# Reading a nanobody interface with 3-ketodihydrosphingosine reductase

Our target is 3-ketodihydrosphingosine reductase from Bacteroides thetaiotaomicron, an enzyme of sphingolipid synthesis. The site we are examining combines loops and helices, with polar, charged and hydrophobic side chains close together.

Target sequence: MQPQIILITGASSGFGKITAQMLSEQGHIVYGTSRKPSENIGKVRMLVVDVTNSISVRQAVEQIISEQGRMDVLINNAGMGIGGALELATEEEVSMQMNTNFFGVVNMCKAVLPYMRKARRGKIINISSIGGVMGIPYQGFYSASKFAVEGYSEALALEVHPFHIKVCLVQPGDFNTGFTDNRNISELTGQNEDYADSFLRSLKIIEKEERNGCHPRKLGAAICKIVARKNPPFRTKVGPLVQVLFAKSKSWLPDNMMQYALRIFYAIR

Starting nanobody (VHH) sequence: QLQLVESGGGLVQAGGSMRLSCAASRNIDDYLTGWHRQAPGKQRELVAKIQYKVALYADSVKGRFTISRDNTKNTVYLQMNSLKVEDTAVYYCAALSQQGMEYYWGQGTQVTVSS

Co-folded model of the target and the binder:
């Protein structure tokens, strides 16, 4: 198997770190990004990149091309979430989630695609979420940003098909990564008497399910498979079996049944 | 560079109480702050976290521990009541800014609960 030149965003912790390490262990040349200076992680080369800054992104891609001569695989993994009611999200809280989770993907793709197009080869793997195919209460802008990634990826896959570039979506369910501990909390939701109790109940369930989720190496293994396959599937769901099956069933069930199930699960009264 | 200094640890009898403090070197108003602990032979785990007066707790400490914050003193507190031997651990203060996604950690304070 020939080594691939791989760039993965958000690689200093969580899914990104584990996945970058696994790809490197398979013999690939792996660059990871973080917003702050970070030591290399074994053989993984760490670059300082702010995915929301197109100049930062372009400079990092140009460095990789200068060193390696090509870019084979882009993995858009950088993401963040802020728990809170949609009504009460500040403009800054909305912008942070949309800019990181969606516009960051756009920036990265725009930077690597000219090189992949000219080479007539490449693979882009966009990390979405189960929350990108159903809206999750008190994570609504996170869901919105991941829905945007889904729509963007569908269109992109069609546009770049003539250039022999593969675009794939990975839709994780709940994983035990410590990401739960890092979820920021909306400034205003907890002080609103109409939302606060419901918000706290739902957030406790969200975090409990994540702590009881799959080991992050399961996601890493799925991504390693996608990297190795010439014709990977367009969409891959990975996570606890019940969550994967529930997400697959969304398009087959009436909306009111889905909404009822979600209200019960997240303790919305 | 944000620095976190824990205090208040020590030896306590089971059923007793203890209060941990974490002083930050500068303003932490918008930081996600909290306490983690690491028992001998175990991985570090979240105990409690707080941002904007919304507090979340690990199941193992719910109802016994209370996290709070005094923004005028840039200090995060952990009130630990009804302590059990299994609460014995090194307790670490942590802070994360929304923008940076970087954790800042204290050096830890030992809490030992004797029977």
């Amino acid at each position: 198997m020939q080594p691939q030149i791989i760039l993965i965003t958000g690689a200093s912790s969580g899914f990104g770190k584990i996945t970058a390490q696994m790809l490197s262990e398979q013999g690939h040349i792996v660059y990871g990004t973080s917003r702050k200076p970070s030591e290399n992680i074994g053989k993984v080369r760490m670059l300082v990149v702010d995915v929301t800054n197109s100049i930062s992104v372009r400079q990092a891609v140009e460095q990789i091309i200068s060193e390696q001569g090509r870019m084979d695989v882009l993995i858009n993994n950088a993401g963040m979430g802020i728990g809170g009611a949609l009504e009460l999200a500040t403009e800054e809280e909305v912008s942070m989630q949309m800019n990181t989770n969606f516009f960051g993907v756009v920036n990265m793709c725009k930077a690597v695609l000219p090189y992949m197009r000219k080479a007539r080869r490449g693979k882009i793997i966009n990390i979405s979420s189960i929350g990108g195919v159903m809206g999750i209460p008190y994570q609504g802008f996170y869901s919105a940003s991941k829905f945007a990634v889904e729509g963007y990826s569908e269109a992109l896959a069609l546009e770049v098909h003539p250039f022999h570039i593969k675009v794939c979506l990975v839709q994780p369910g709940d994983f035990n990564t410590g990401f739960t501990d890092n979820r920021n909390i909306s400034e205003l939701t907890g002080q609103n008497e109409d939302y606060a109790d419901s918000f706290l109940r739902s957030l406790k369930i969200i975090e409990k399910e994540e702590r009881n989720g799959c080991h992050p190496r399961k996601l890493g293994a799925a991504i390693c498979k996608i990297v190795a396959r010439k014709n990977p599937p367009f969409r891959t769901k990975v996570g606890p079996l019940v969550q994967v099956l529930f997400a697959k069933s969304k398009s087959w069930l009436p909306d009111n049944m889905m909404q009822y199930a979600l209200r019960i699960f997240y303790a919305i009264r | 560079q944000l620095q976190l200094v824990e205090s208040g640890g020590g030896l306590v009898q089971a059923g007793g109480s203890m209060r941990l403090s974490c002083a930050a070197s500068r303003n932490i108003d918008d930081y996600l702050t909290g306490w983690h602990r690491q028992a001998p032979g175990k991985q570090r785990e979240l105990v409690a976290k707080i941002q904007y007066k919304v507090a979340l707790y690990a199941d193992s400490v719910k109802g016994r521990f209370t996290i709070s914050r005094d923004n005028t003193k840039n200090t995060v507190y952990l009130q630990m009541n009804s302590l059990k031997v299994e609460d014995t651990a090194v307790y670490y203060c942590a802070a994360l800014s929304q923008q940076g996604m970087e954790y800042y950690w204290g050096q830890g304070t030992q809490v030992t609960v004797s029977s």

Every structure and binding outcome here comes from computation, with no experimental data behind it. Residues are numbered sequentially along each chain, so the numbers follow no antibody scheme.

At the start, all three of the nanobody's binding loops, the CDRs, meet the target stretch from Thr180 to Glu187. CDR2 also reaches the helix carrying target Phe199 and Glu207, while CDR3 extends to target Arg35 and Lys36. Each trial makes replacements in the best design so far, which we call the template.

## Trial 1: Y52K and Y103H

How does a variant with Y52K and Y103H bind compared with the template? It is predicted to bind more weakly, so we keep neither replacement.

Binder Tyr52 in CDR2 rests against target Ser186 and Glu187, while Tyr103 in CDR3 hydrogen-bonds to target Asn182 and the Asp181 backbone. The variant has no reliable placement on the target. Losing tyrosine packing may matter, but we cannot separate the two replacements.

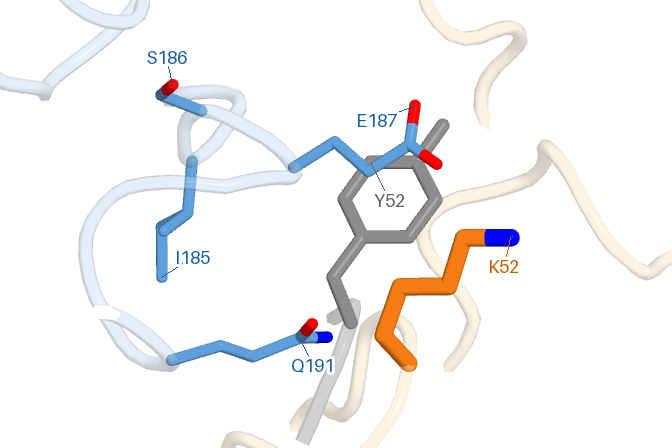
Y52K near target Ile185, Ser186 and Glu187, with the old side chain gray, the new one orange and target residues blue. In every panel, a dashed line is a polar contact in that particular model; the discussion ignores those that don't recur across predictions.

## Trial 2: Y103K

Does Y103K leave the target bound more firmly? No, less firmly in the prediction, and the template stays.

Lysine puts a flexible, charged chain where the ring lies against target Asn182. In this template the tyrosine's packing and hydrogen bonds seem hard to replace, although the variant's position is too uncertain to tell us what lysine does.

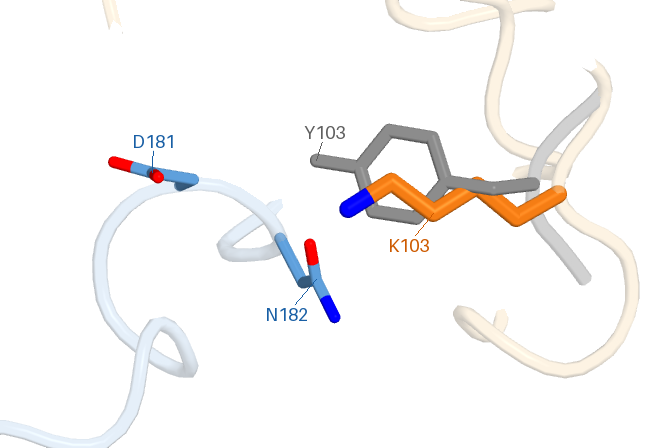
Y103K laid onto the template's pose, beside target Asp181 and Asn182.

## Trial 3: L96Y

If the L96Y variant were built, would it beat the template at binding? Most likely yes, by the prediction, and we carry it forward.

Binder Leu96 in CDR3 touches target Asn182, and tyrosine extends that contact to Asn184. A broad ring with a polar tip plausibly suits these amides better than leucine does. Elsewhere, binder Tyr52 gains contact with target Ile185, and binder Lys53 with target Gln191.

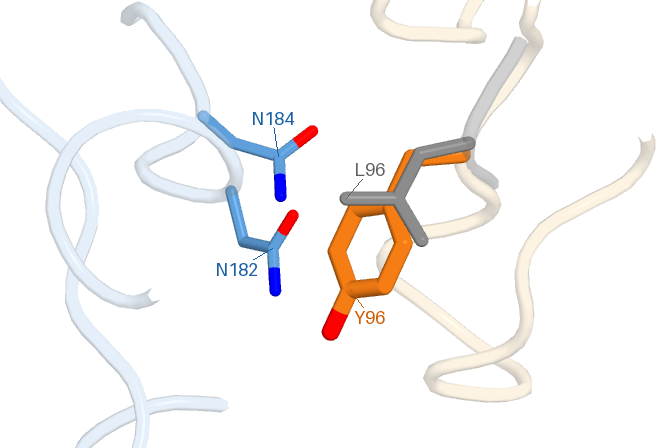
L96Y beside target Asn182 and Asn184.

## Trial 4: Q99K

Should we worry that Q99K might wreck binding? No, it is expected to enhance it, and Lys99 joins the template.

This CDR3 position keeps its backbone hydrogen bond to target Arg35, while the new positive charge forms a salt bridge with target Glu92. That pairing, which neutral glutamine cannot offer, probably explains the gain. Binder Gln98 also comes to rest against target Met80.

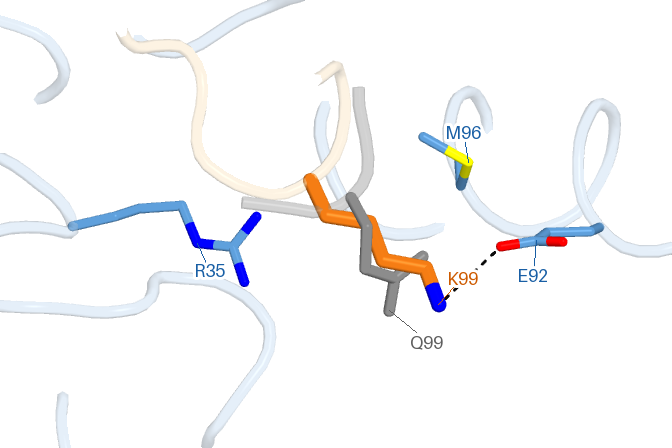
Q99K with target Arg35, Glu92 and Met96.

## Trial 5: D29Y and G100E

How does binding change with D29Y and G100E together? It is modelled as tighter, and both enter the template.

Binder Asp29 in CDR1 has no lasting contact, whereas tyrosine lies against target Glu187 and hydrogen-bonds to it. CDR3 position 100 only grazes target Lys36, whether glycine or glutamate, and binder Lys99 loses its backbone bond to target Arg35. The contacts point toward Tyr29, but this paired trial cannot assign the credit.

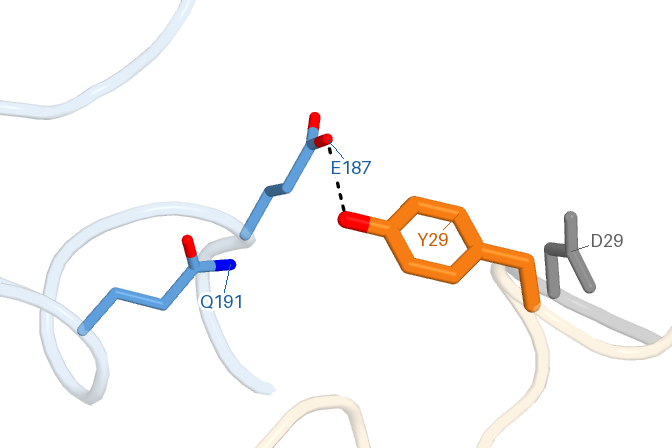
D29Y near target Glu187 and Gln191.

## Trial 6: Q98M

Is the target held more firmly with Q98M? No, about as firmly in the computation, so Gln98 stays.

This CDR3 glutamine touches target Met80 and Asn184 and hydrogen-bonds to the Asn182 backbone. Methionine gives up the bond and adds hydrophobic contact with target Ile82 and Met96. Binder Tyr96 picks up contact with target Asn184, while binder Tyr29 loses its packing against target Glu187. Gains and losses appear to cancel.

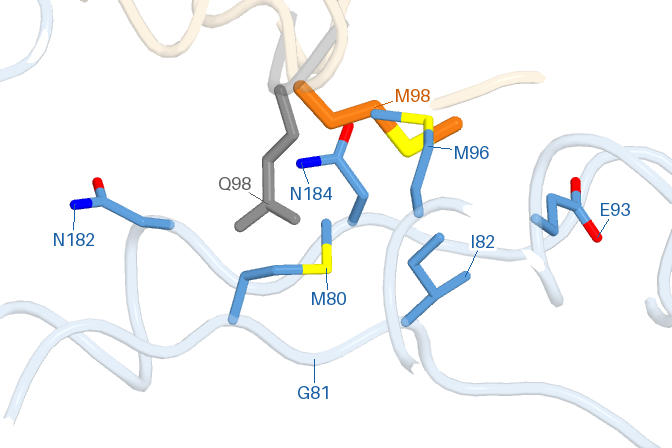
Q98M among target Met80, Ile82, Met96, Asn182 and Asn184.

## Trial 7: Y29R and Q98M

Would a nanobody built with Y29R and Q98M outdo the template? Probably not; they are predicted to be about even, and we adopt neither replacement.

Arginine trades the tyrosine's hydrogen bond and packing for a salt bridge to the same target Glu187. Binder Met98 again exchanges a hydrogen bond for hydrophobic contact, and binder Tyr52 slips off target Ile185. Since Q98M alone changes little, Glu187 seems to accept either partner.

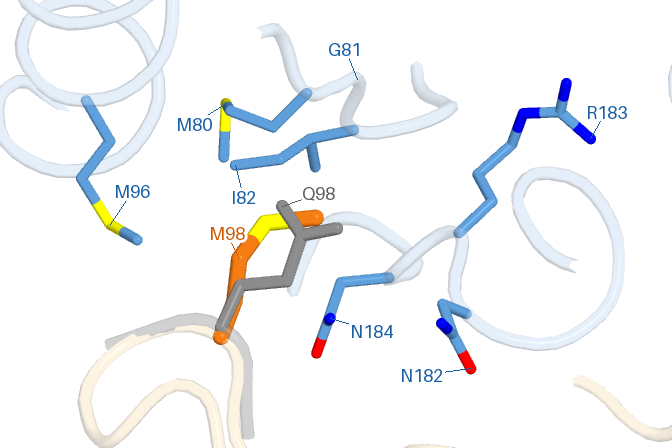
Q98M with target Met80, Ile82, Met96 and Asn184.

## Trial 8: V54A

Is there reason to fear that V54A harms binding? Yes, binding is predicted to worsen, so we retain Val54.

This CDR2 valine sits against the hydrophobic pair of target Ile185 and Phe199, while the shorter alanine reaches only Ile185. Binder Tyr103 also loses its hydrogen bond to target Asn182. A new salt bridge from binder Asp59 to target Lys204 apparently fails to compensate.

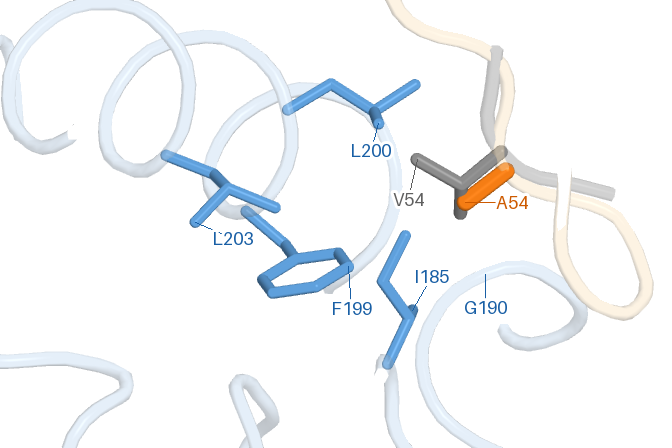
V54A near target Ile185, Phe199 and Leu203.

## Trial 9: Y103K

How does Y103K compare when made in the present template? It is predicted to bind more tightly, and we carry it forward.

Both tyrosine and lysine hydrogen-bond to target Asn182, so the contacts do not explain the gain. Since trial 2, the template has acquired L96Y, Q99K, D29Y and G100E, which may make it less dependent on the ring. The same replacement can have opposite effects in different backgrounds.

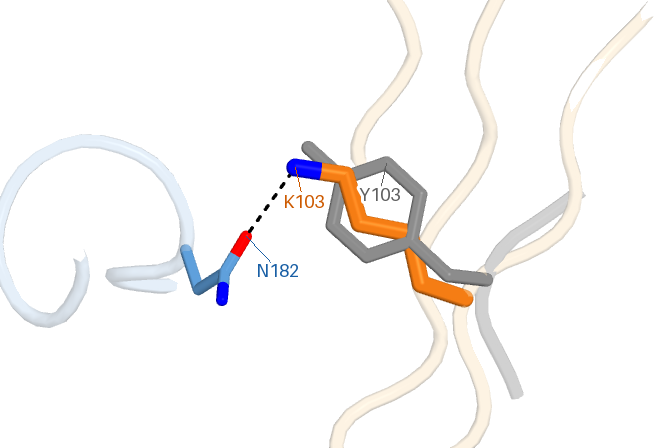
Y103K beside target Asn182.

## Trial 10: K49N

Does K49N give a firmer hold on the target? No, the predicted hold is far weaker, and Lys49 stays.

This CDR2 lysine hydrogen-bonds to the backbone of target Thr180 and forms a salt bridge with Glu207, despite the nearby positive charge of target Arg211. The variant cannot be placed with confidence. Asparagine, shorter and neutral, presumably cannot serve both partners.

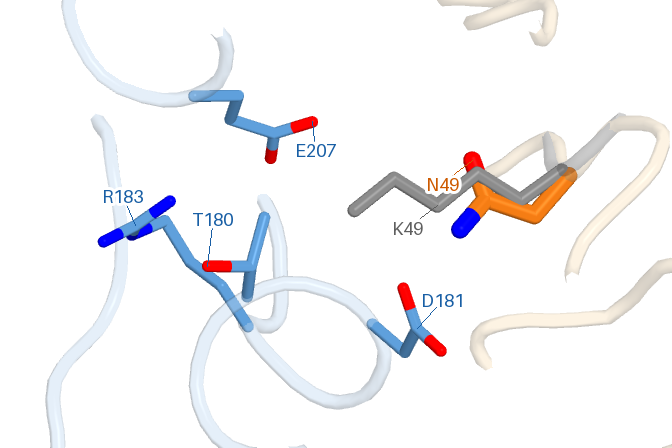
K49N laid onto the template's pose, near target Thr180 and Glu207.

## Trial 11: D30S and Q98M

Suppose we built the variant with D30S and Q98M: would it beat the template? Probably not; computed binding is about level, and the template stands.

Serine in CDR1 removes a negative charge near target Glu187 but makes no lasting contact of its own. Binder position 98 gains target Ile82 and loses Met80. Relieving a possible repulsion brings no clear benefit, at least in this pairing.

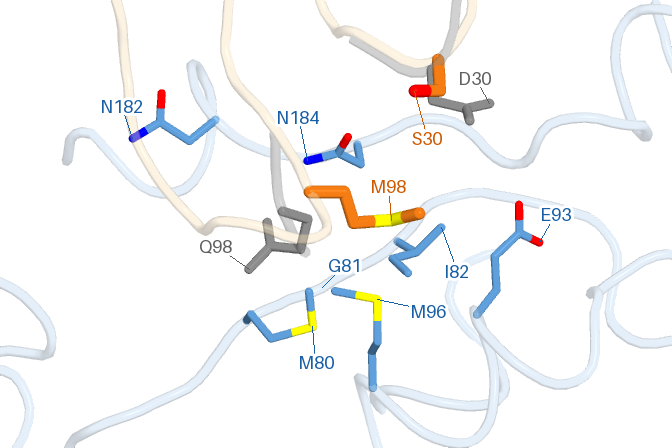
Q98M and D30S, with target Met80, Ile82, Met96 and Asn184.

## Trial 12: K49Q

Should K49Q make us anxious about binding? Yes, binding is expected to worsen greatly, so we leave it out.

Glutamine is longer than asparagine and can donate hydrogen bonds, yet this variant also lacks a dependable bound position. That suggests a neutral amide cannot stand in for the charged lysine tip between target Thr180 and Glu207.

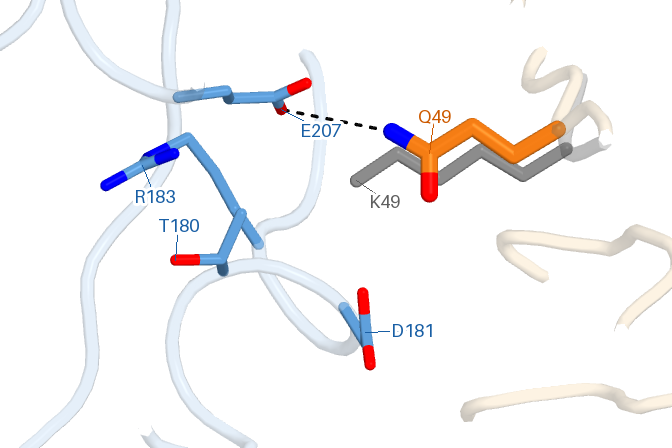
K49Q near target Thr180, Arg183 and Glu207.

## Trial 13: K49G

How does the K49G variant bind relative to the template? Far more weakly in the model, and the template is unchanged.

Glycine removes the side chain altogether, and no trustworthy arrangement emerges. An awkward amide is therefore unlikely to be the whole problem at this position. The simpler inference is that all three variants miss lysine's links to target Thr180 and Glu207.

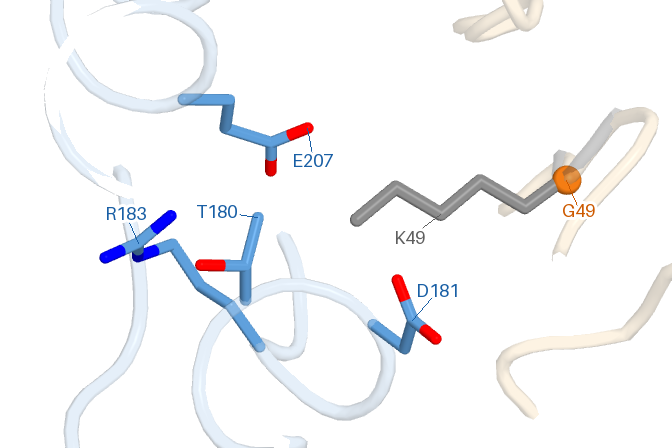
K49G laid onto the template's pose, near target Thr180 and Glu207.

## Trial 14: Y29T and L32D

Do Y29T and L32D leave the target more firmly bound? No, far less firmly by prediction, and neither is kept.

In the template's CDR1, Tyr29 engages target Glu187 and Leu32 leans on target Asn182. Threonine may be too short, and aspartate may bring an unwelcome charge near target Asp181. With the variant's placement uncertain, either or both could be responsible.

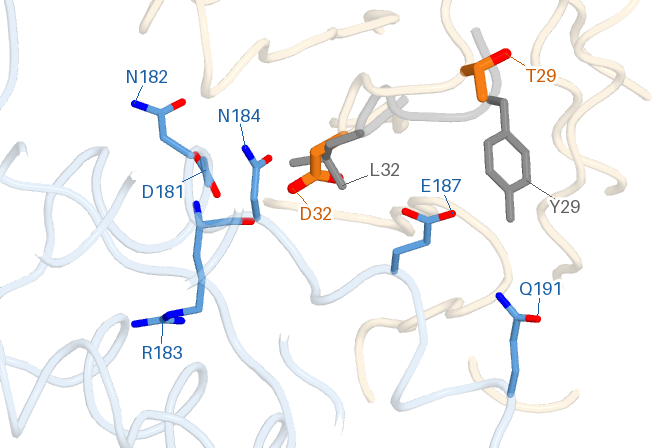
L32D and Y29T with target Asp181, Asn182 and Glu187.

## Trial 15: Q51Y and L56F

Would a variant made with Q51Y and L56F surpass the template? Probably not; it is predicted to fall far short, so we set it aside.

Binder Gln51 hydrogen-bonds to target Asn184 and the Ile185 backbone, while binder Leu56 nestles against target Leu203 and Lys204. Two aromatic rings may crowd this CDR2 surface or disrupt those bonds. We have no convincing model of this complex and cannot single out either replacement.

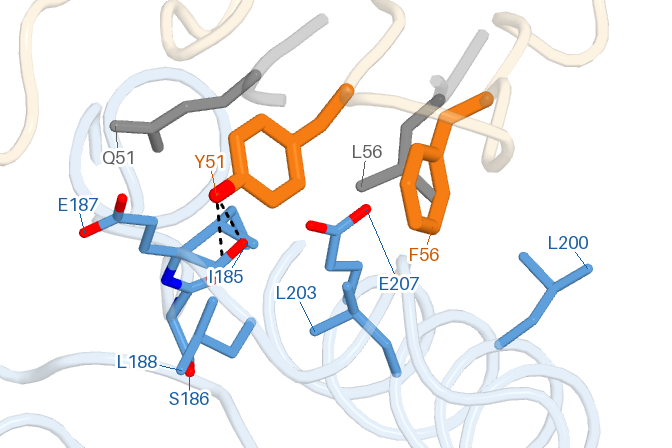
Q51Y and L56F near target Ile185, Ser186, Leu200 and Leu203.

## Trial 16: M101Q

Need we worry that M101Q spoils binding? No, it seems to leave predicted binding alone, and we stay with Met101.

Either side chain at this CDR3 position rests against target Arg35, suggesting that the contact does not need methionine's hydrophobicity. Binder Lys62 no longer sits close to the like charge of target Lys204, with no evident benefit.

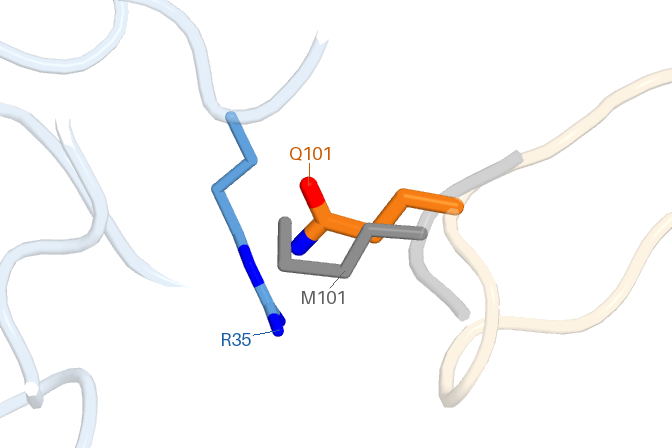
M101Q beside target Arg35.

## The design with D29Y, L96Y, Q99K, G100E and Y103K

The best design overall is the template from trial 9. It is predicted to bind far better than the start, and its interface is modelled with confidence.

Final sequence: QLQLVESGGGLVQAGGSMRLSCAASRNIYDYLTGWHRQAPGKQRELVAKIQYKVALYADSVKGRFTISRDNTKNTVYLQMNSLKVEDTAVYYCAAYSQKEMEKYWGQGTQVTVSS

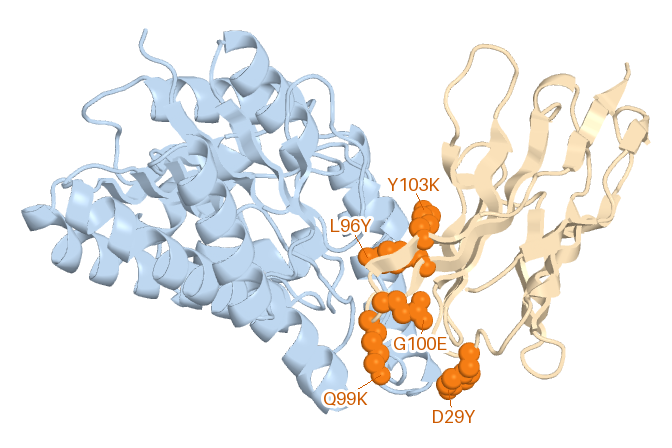
The whole final complex, with the target pale blue, the binder pale orange and side chains that differ from the start as orange spheres.

So what does this target want from a binder? The predictions most clearly favor binder Lys49, linking target Thr180 and Glu207, along with enough hydrophobic bulk at binder position 54 to reach target Ile185 and Phe199. In CDR3 they favor Tyr96 against target Asn182 and Lys99 opposite target Glu92. Binder Lys103 is favored only in the later background.

Paired trials give more tentative support to tyrosine or arginine at binder position 29, facing target Glu187, and to keeping binder Leu32, Gln51 and Leu56. Binder positions 98 and 101 accept either glutamine or methionine.

The predictions argue against asparagine, glutamine or glycine at binder position 49, against shrinking Val54 to alanine, and against pairing Y29T with L32D or Q51Y with L56F. They favor preserving the close fit of CDR2 while adding complementary contacts from CDR1 and CDR3.